# A minibinder against cytochrome c552

The target is cytochrome c552 from Epsilonproteobacteria.

Target sequence: MLKKLLVFTMLFAIAYAQMDLTERGKQIFMKYNCNICHKPKDDAAGVGPSLETISIHYLGNERKLVDFLKGESNPIIEPQRFGIMKPQLYKTKHMFEEDYRALAYYLTSINKNQ

Starting minibinder: SEEVRRILRKLIRLIKQNPEALTEAFIESLLDKIGLEEQIELFSQFIDYAGQQSGPNGEAAKRVVRILARIIYRRMRQQ

Computed backbone of the complex, before any changes:
């Protein structure tokens, strides 16, 4: 009885932590207005690379995306357009490390929802 | 700069009152009043405004974001 309750509680906490990270990343994405330019898929309305494109380039390398978001690594997607993106990275320079990880996780999660 | 703030206020006013006036040619004429670094700063501040809008004002603001980005990107390439 008690052992089964502890297992359910632990499974619930694991699932909640996973949903929390994605939801935290999405909240940051919306808070900093990233959604105005970064759409789920590439189309004519997009101003910057889509989440699908970001996912493909950073799949398995979320740390490098975190470094980019901090301004600590060079752009690998459309580097000739970085001048427009650079002031946006300044808007987030005061975020905590955990926030950068949540945002990077969200940005790369679009292809994982297959 | 004071000119960036003036242009930003004009864009916001027209979005609310007469968004059809916000053609690419008109927006380009506004940007010609300031240097490229100021145009990039204007764009950055306009994104903050656009993110706070919804409904018809939000749709007009998104269109202006696209127009601003196109013009500024083109001018960055010409340097």
């Amino acid at each position: 009885m008690l052992k089964k309750l502890l297992v359910f509680t632990m499974l619930f906490a694991i699932a909640y932590a996973q949903m929390d990270l994605t939801e935290r990343g999405k909240q940051i994405f919306m808070k900093y207005n990233c959604n105005i330019c970064h759409k789920p898929k590439d189309d004519a309305a997009g101003v910057g690379p889509s989440l699908e494109t970001i996912s493909i380039h950073y799949l398995g390398n979320e740390r490098k995306l975190v470094d980019f978001l901090k301004g600590e690594s060079n752009p690998i997607i459309e580097p000739q357009r970085f001048g427009i993106m650079k002031p946006q990275l300044y808007k987030t320079k005061h975020m905590f490390e955990e926030d950068y990880r949540a945002l990077a996780y969200y940005l790369t999660s679009i292809n994982k929802n297959q | 700069s004071e000119e960036v703030r003036r242009i930003l206020r004009k864009l916001i006013r027209l979005i609310k009152q007469n968004p059809e006036a916000l053609t690419e040619a008109f927006i380009e004429s506004l940007l010609d009043k300031i240097g490229l670094e100021e145009q990039i700063e204007l764009f950055s501040q306009f994104i903050d405004y656009a993110g706070q809008q919804s409904g018809p004002n939000g749709e007009a603001a998104k269109r202006v974001v696209r127009i601003l980005a196109r013009i500024i990107y083109r001018r960055m390439r010409q340097q």

All structures and binding outcomes here are computed predictions, with no measured affinities behind them.

1. The first candidate changes the binder's Phe26 to Ile, Asp48 to Glu, Gly51 to Ala and Met76 to Leu. By the model, it is far less likely to bind than the starting design, which serves as the reference. In that design, Asp48 on helix 3 forms a salt bridge with target Lys91, and Met76 on helix 4 rests on target Gly83 and Ile84. The candidate has no reliable placement, so contacts cannot show which of these modest substitutions matters.

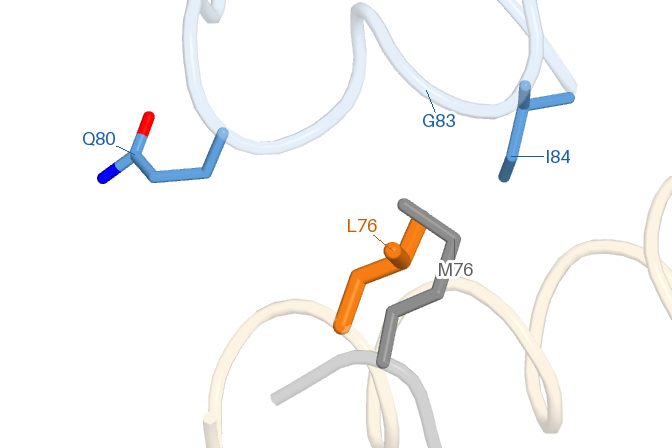
Met76 to Leu beside target Gln80, Gly83 and Ile84, with the old side chain gray, the new one orange and target residues blue. Here and below, any dashes link polar atoms that lie close in one sampled model; the text goes by what most predictions agree on, which may be fewer bonds.

2. Mutating Arg9 to Glu, Asn57 to Ser and Met76 to Arg makes predicted binding far less likely. Only position 76 touches the target, where arginine keeps Gly83 but loses Ile84. Binder Tyr73 also leaves that isoleucine, and Ser44 loses a hydrogen bond to target Lys91. A positive charge may be unwelcome near the stretch carrying target Arg81.

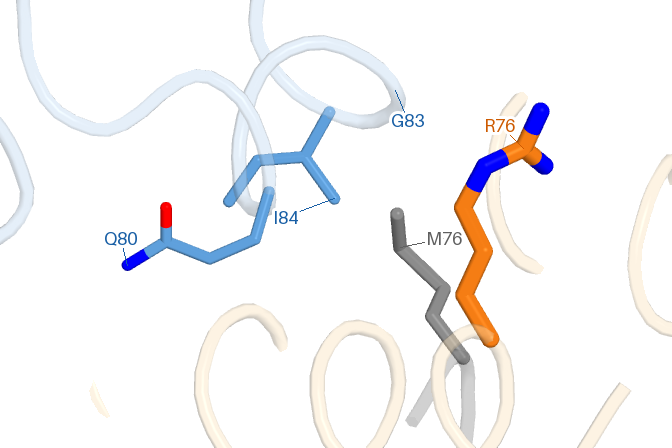
Met76 to Arg beside target Gln80, Gly83 and Ile84.

3. With Glu28 to Asp, Ser44 to Asp, Tyr73 to Glu and Met76 to Gln, the candidate is less likely to bind, by the model. Asp44 forms a salt bridge with target Lys91 and a hydrogen bond with target Gln88, while Glu73 pairs with target Arg81. However, position 76 loses target Ile84, and binder Ile47 loses target Ile36. Added salt bridges evidently do not guarantee a gain.

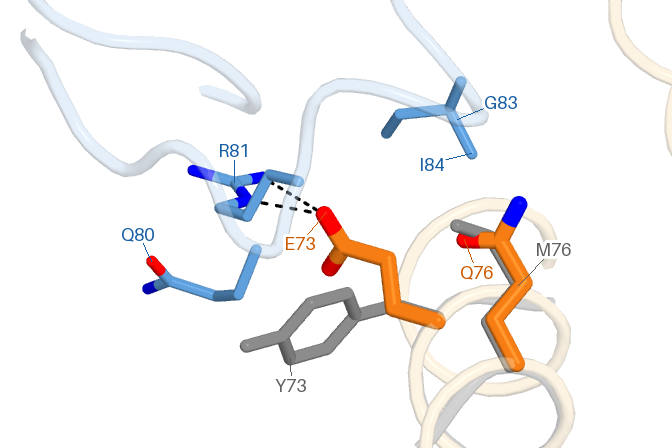
Tyr73 to Glu and Met76 to Gln, with target Gln80, Arg81, Gly83 and Ile84.

4. Ala50 to Phe, Arg66 to Leu and Tyr73 to Glu leave binding far less likely in the model. Phe50 settles against target Ile36, but Leu66 only grazes target Ala45, which arginine covers. Glu73 bridges to target Arg81 without the tyrosine's packing, and binder Val65 and Met76 lose target Ile36 and Ile84, respectively. The added ring may gain its contact at its neighbours' expense.

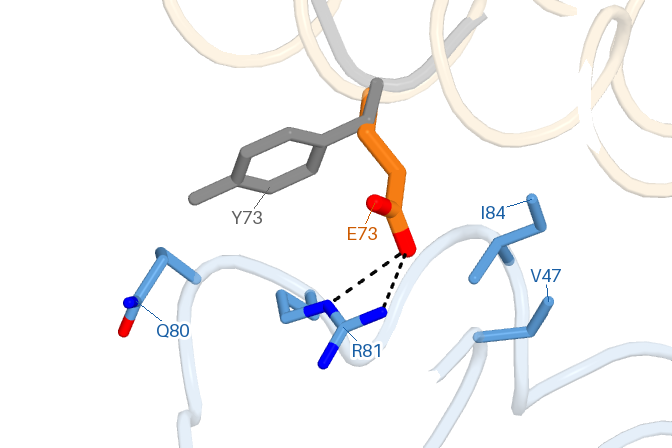
Tyr73 to Glu among target Val47, Gln80, Arg81 and Ile84.

5. This candidate combines Ile47 to Val, Asp48 to Lys, Val65 to Trp and Tyr73 to Asp. The model finds it far less likely to bind and cannot place it with confidence. Lysine puts a like charge where Asp48 pairs with target Lys91, and the side chains at 47 and 65, both resting on target Ile36, change size. Repulsion and poor fit are both plausible.

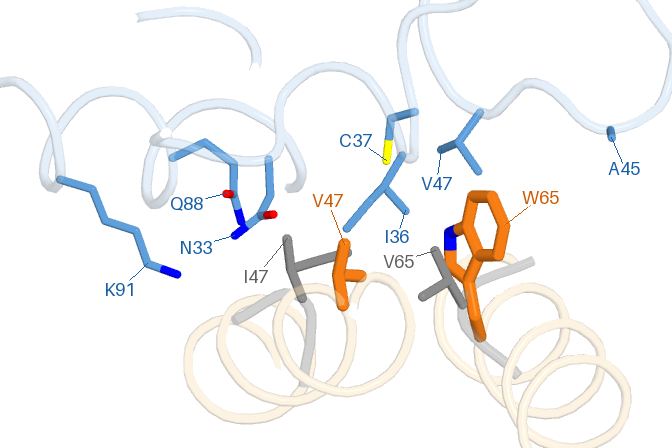
Val65 to Trp and Ile47 to Val near target Asn33, Ile36, Cys37 and Val47.

6. After Ile40 to Ser, Gly51 to Leu, Arg66 to Leu and Ala69 to Ile, binding is predicted to be far less likely. No dependable complex emerges. In the reference, Ile40 lies against the nonpolar ring of target Pro87, which a small polar serine would cover poorly. Leu51 may also crowd target Asn33 and Ile36, already within glycine's reach.

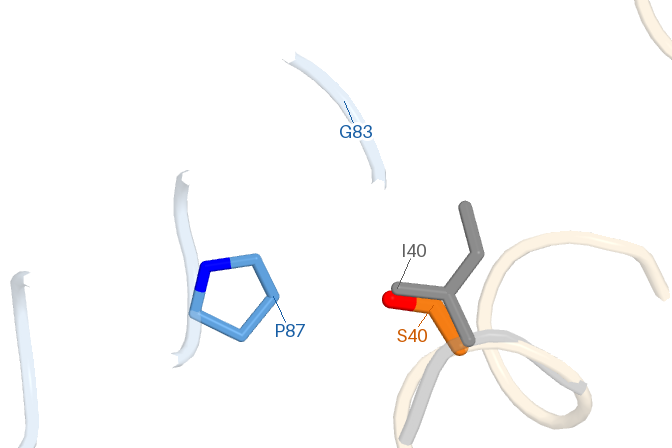
Ile40 to Ser, laid onto the reference pose, with target Gly83 and Pro87.

7. Phe43 to Leu, Ser44 to Tyr, Ile47 to Trp and Gly51 to Leu give a candidate far less likely to bind, by the model. Its position on the target is unresolved. The original Phe43, Ser44 and Ile47 meet target Ile84, Lys91 and Ile36, respectively, and the extra bulk along this face may keep helix 3 from seating.

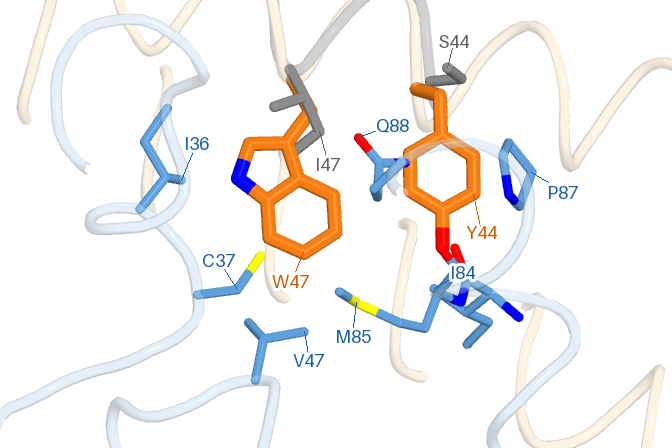
Ser44 to Tyr and Ile47 to Trp, overlaid on the reference pose, with target Ile36, Ile84, Pro87 and Gln88.

8. The mutations are Ser44 to Trp, Ile47 to Ser and Met76 to Phe. Modelled binding becomes much less likely, with no convincing pose. Tryptophan removes the small hydroxyl side chain beside target Lys91, while serine withdraws the hydrocarbon covering target Ile36. Either could hurt, as could a rigid ring replacing the flexible methionine against target Gly83.

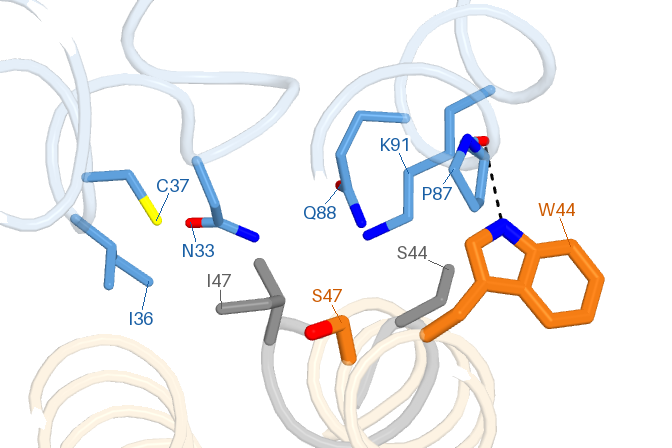
Ser44 to Trp and Ile47 to Ser near target Ile36, Pro87, Gln88 and Lys91.

9. Carrying Ile47 to Val, Asp48 to Tyr, Ala50 to Gly and Met76 to Phe, the design is far less likely to bind in the model. Its placement is uncertain, so the reasons are inferred. Tyrosine cannot keep the salt bridge to target Lys91, valine offers target Ile36 less surface, and glycine may loosen helix 3.

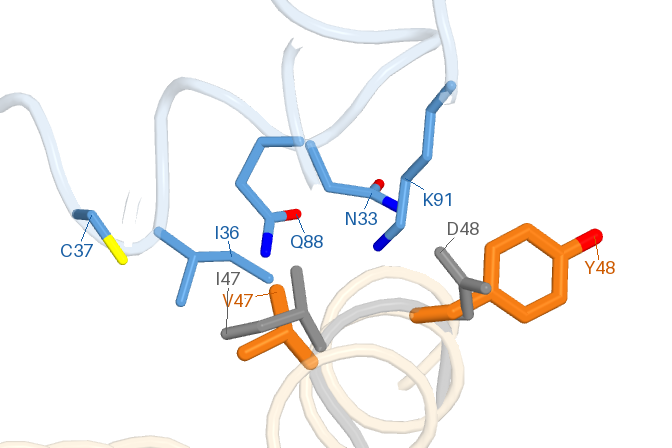
Ile47 to Val and Asp48 to Tyr, laid onto the reference pose, with target Asn33, Ile36 and Lys91.

10. Gly35 to Asn, Leu68 to Met, Tyr73 to Glu and Met76 to Gln leave the predicted chance of binding about unchanged. The first two make no lasting target contact. Glu73 gives up target Gln80 but still lies against Arg81 and Ile84, adding a salt bridge to the arginine. Gln76 keeps only target Gly83. Gains and losses may cancel, and the reference stays.

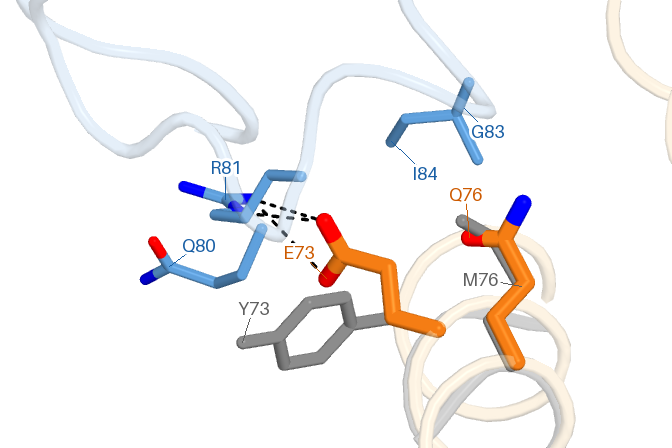
Tyr73 to Glu and Met76 to Gln facing target Gln80, Arg81, Gly83 and Ile84.

11. With Gly51 to Ala, Ser54 to Gly and Tyr73 to Ile, the model rates binding less likely. The new methyl at 51 meets target Asn33, and position 54 remains off the interface. Ile73 retains target Arg81 and Ile84 but loses Gln80. Unlike glutamate, it offers no charge pairing, which may leave the loss of the ring uncompensated.

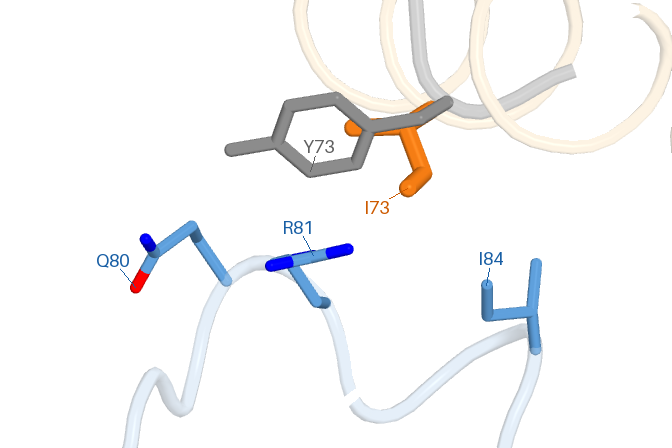
Tyr73 to Ile beside target Gln80, Arg81 and Ile84.

12. Phe43 to Leu and Met76 to Leu now accompany Gly51 to Ala and Tyr73 to Ile. This candidate is less likely to bind than the reference, by the model. Leu43 and Ile73 hold target Ile84, but Leu76 does not, and binder Ile47 leaves target Ile36. Binder Arg77 reaches target Gln80 while approaching target Arg81, a potentially repulsive arrangement.

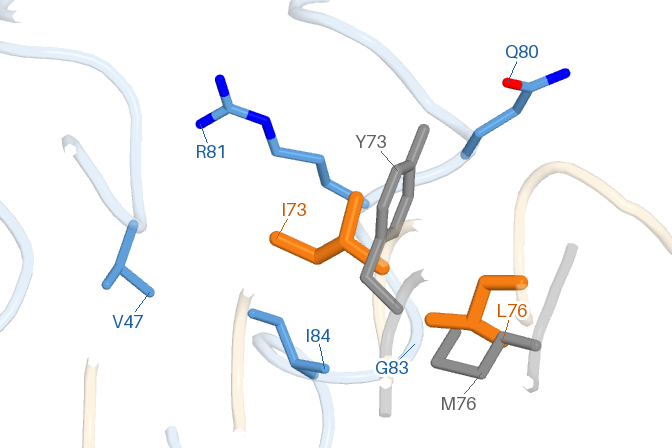
Tyr73 to Ile and Met76 to Leu with target Gln80, Arg81, Gly83 and Ile84.

13. Changing Ser44 to Tyr, Ile47 to Tyr, Asp48 to Arg and Met76 to Thr makes computed binding far less likely. The model settles on no trustworthy arrangement. Target Lys91 would face a positive charge in place of its acidic partner, and the new rings probably overfill the space between helix 3 and the target.

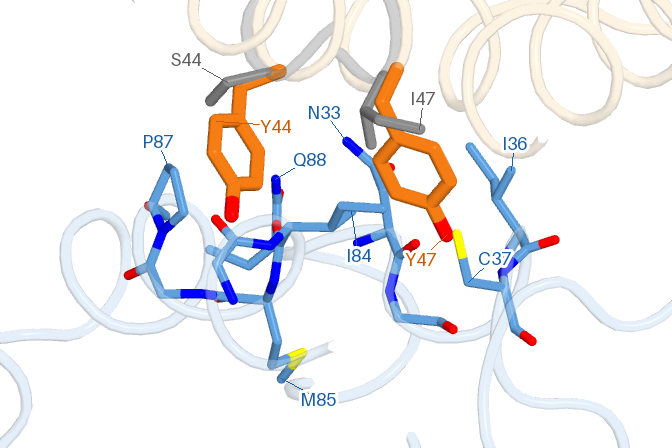
Ser44 to Tyr and Ile47 to Tyr, overlaid on the reference pose, near target Ile36, Cys37, Pro87 and Gln88.

14. A candidate with Lys16 to Glu, Glu37 to Asp, Tyr73 to Glu and Met76 to Gln is about as likely to bind as the reference, by the model, and is not kept. Positions 16 and 37 lie outside the contact surface. Glu73 again pairs with target Arg81, and Gln76 loses target Ile84. Binder Ile47 slips off target Ile36, so that loss alone seems insufficient to explain candidate 3.

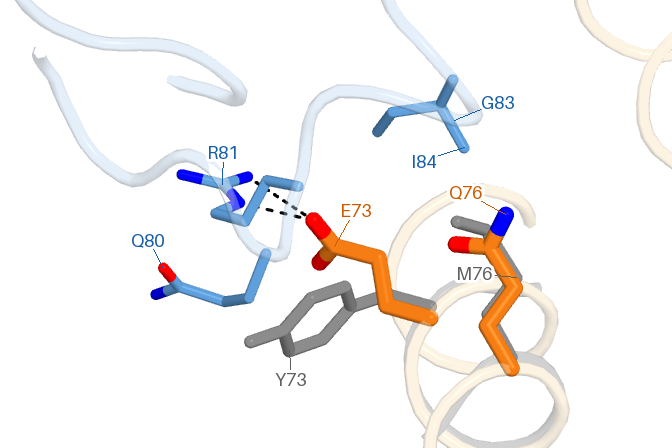
Tyr73 to Glu and Met76 to Gln alongside target Gln80, Arg81, Gly83 and Ile84.

15. Ile47 to Ser, Gly51 to Ser, Val65 to Tyr and Tyr73 to Thr make the design much less likely to bind in the prediction. No reliable pose is found. In the reference, Ile47 and Val65 give target Ile36 aliphatic partners from separate helices. Making one small and polar and the other large and aromatic probably spoils that fit.

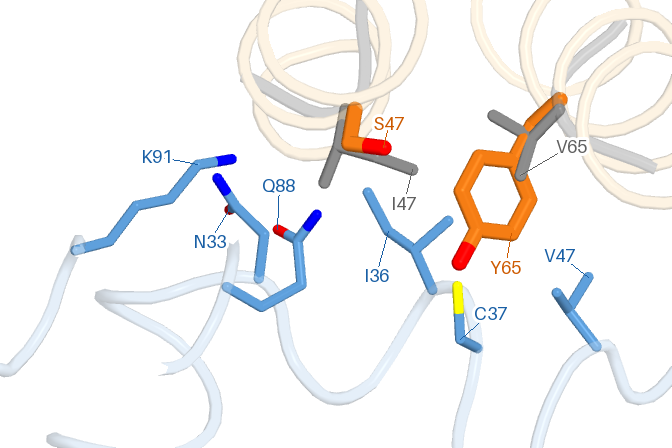
Val65 to Tyr and Ile47 to Ser, laid onto the reference pose, with target Asn33, Ile36, Cys37 and Val47.

16. With Asn57 to Ala, Tyr73 to Glu and Met76 to Glu, the candidate is more likely to bind, by the model, and becomes the reference. Glu73 combines packing against target Arg81 and Ile84 with a salt bridge to the arginine. Glu76 only brushes target Gly83 and Ile84, where methionine lies close, and Ala57 has no steady contact. Extra negative charge may suit the Arg81 region, or alanine may stabilize helix 4; these effects are not separated.

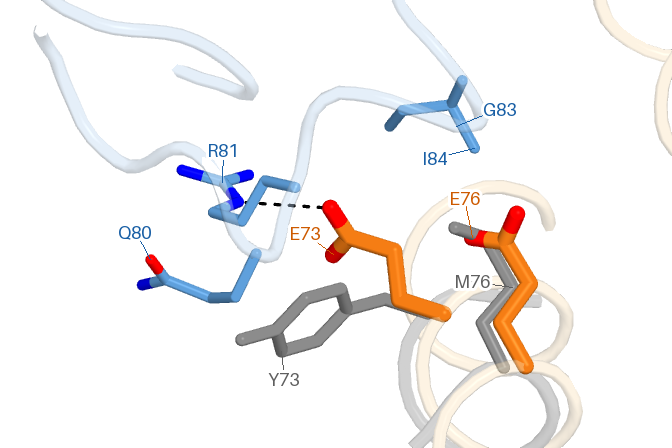
Tyr73 to Glu and Met76 to Glu beside target Gln80, Arg81, Gly83 and Ile84.

17. Ile15 to Val, Ala25 to Glu, Leu42 to Ala and Phe46 to Ile are added to the new reference. Predicted binding becomes more likely, and all are carried forward. None of these positions steadily touches the target before or after. Yet binder Ile47 gains target Cys37, Ala50 closes onto target Ile36, and Ser44 trades a hydrogen bond with target Lys91 for one with Gln88. Smaller side chains within the binder may let helix 3 settle differently.

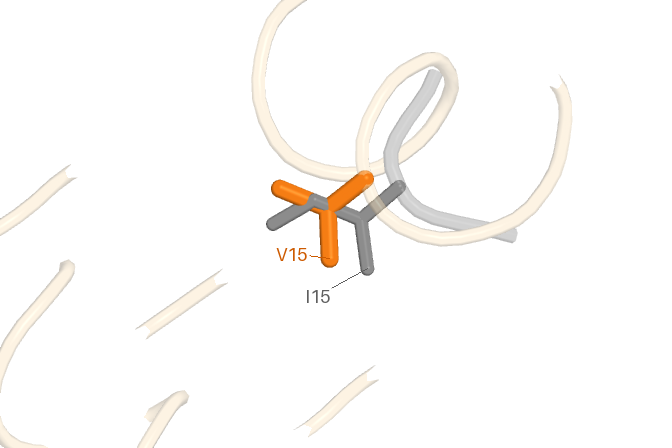
Ile15 to Val, with no target residue near enough to be drawn.

18. Phe43 to Tyr, Ile47 to Phe and Arg66 to Gln yield a candidate far less likely to bind than the updated reference, by the model. Tyr43 and Gln66 add hydrogen bonds to the target backbone at Ile84 and Ile36, and Phe47 trades target Cys37 for Asn33 and Gln88. Meanwhile, binder Ser44 and Asp48 lose their hydrogen bonds to target Gln88 and Asn33, and Ala50 loses target Ile36. The ring at 47 may displace these established partners.

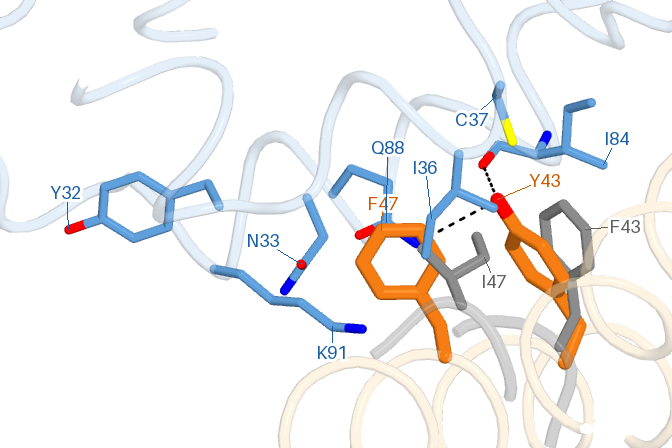
Ile47 to Phe and Phe43 to Tyr among target Asn33, Ile36, Cys37, Ile84 and Gln88.

19. After Ala50 to Trp, Lys62 to Arg, Ile72 to Tyr and Glu76 to Lys, the model judges binding far less likely and offers no secure placement. In the reference, Ala50 and Lys62 lie against target Ile36, and Ile72 against target Ile84. Large rings may not fit at 50 and 72, and Lys76 reverses the charge near the target's Arg81 region.

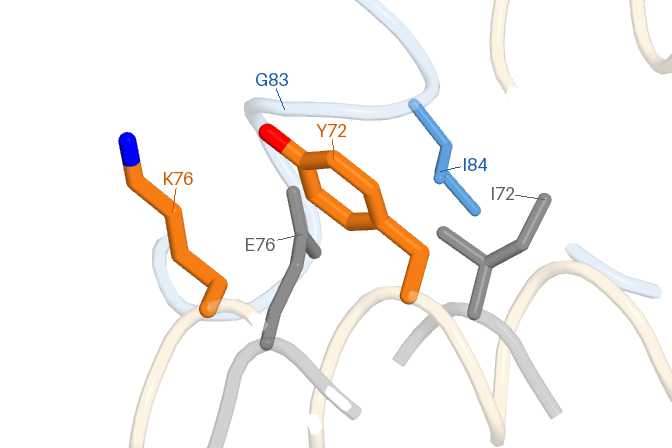
Ile72 to Tyr and Glu76 to Lys beside target Gly83 and Ile84.

The best design is candidate 17, which the model finds far more likely to bind than the start, with a confidently predicted interface. It carries Ile15 to Val, Ala25 to Glu, Leu42 to Ala, Phe46 to Ile, Asn57 to Ala, Tyr73 to Glu and Met76 to Glu.

Final sequence: SEEVRRILRKLIRLVKQNPEALTEEFIESLLDKIGLEEQIEAFSQIIDYAGQQSGPAGEAAKRVVRILARIIERRERQQ

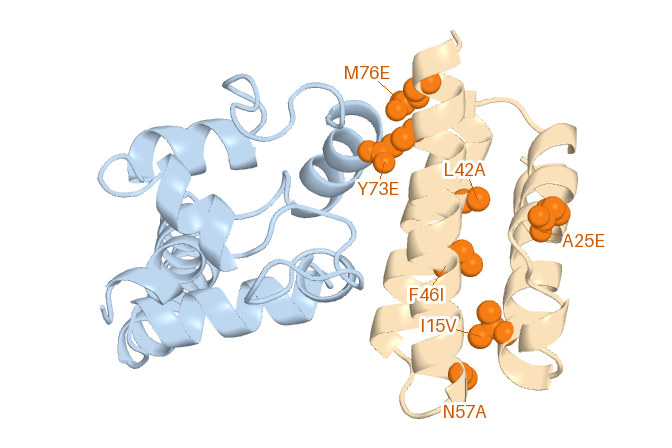
The final complex, with the target pale blue, the binder pale orange and side chains that differ from the start as orange spheres.

For this target, the predictions favor a close-fitting, largely nonpolar face on binder helices 3 and 4. Ile47, Ala50, Val65 and the long side chain of Lys62 gather around target Ile36. Phe43 and Ile72 cover target Ile84, Ile40 meets target Pro87, and Arg66 lies along target Ala45 and Val47.

Around that face, they favor acids opposite the target's positive residues: Asp48 for Lys91 and Glu73 for Arg81. The latter brings a predicted gain only in company with Glu76 and Ala57. A small hydrogen-bonding serine suits position 44, and trimming side chains outside the interface may improve the fit.

The predictions disfavor candidates with bulky replacements at binder positions 44, 47, 50, 51 or 65, serine at 40 or 47, or positive charge at 48 or 76. Because these mutations always come in groups, they are patterns to avoid rather than individually established causes.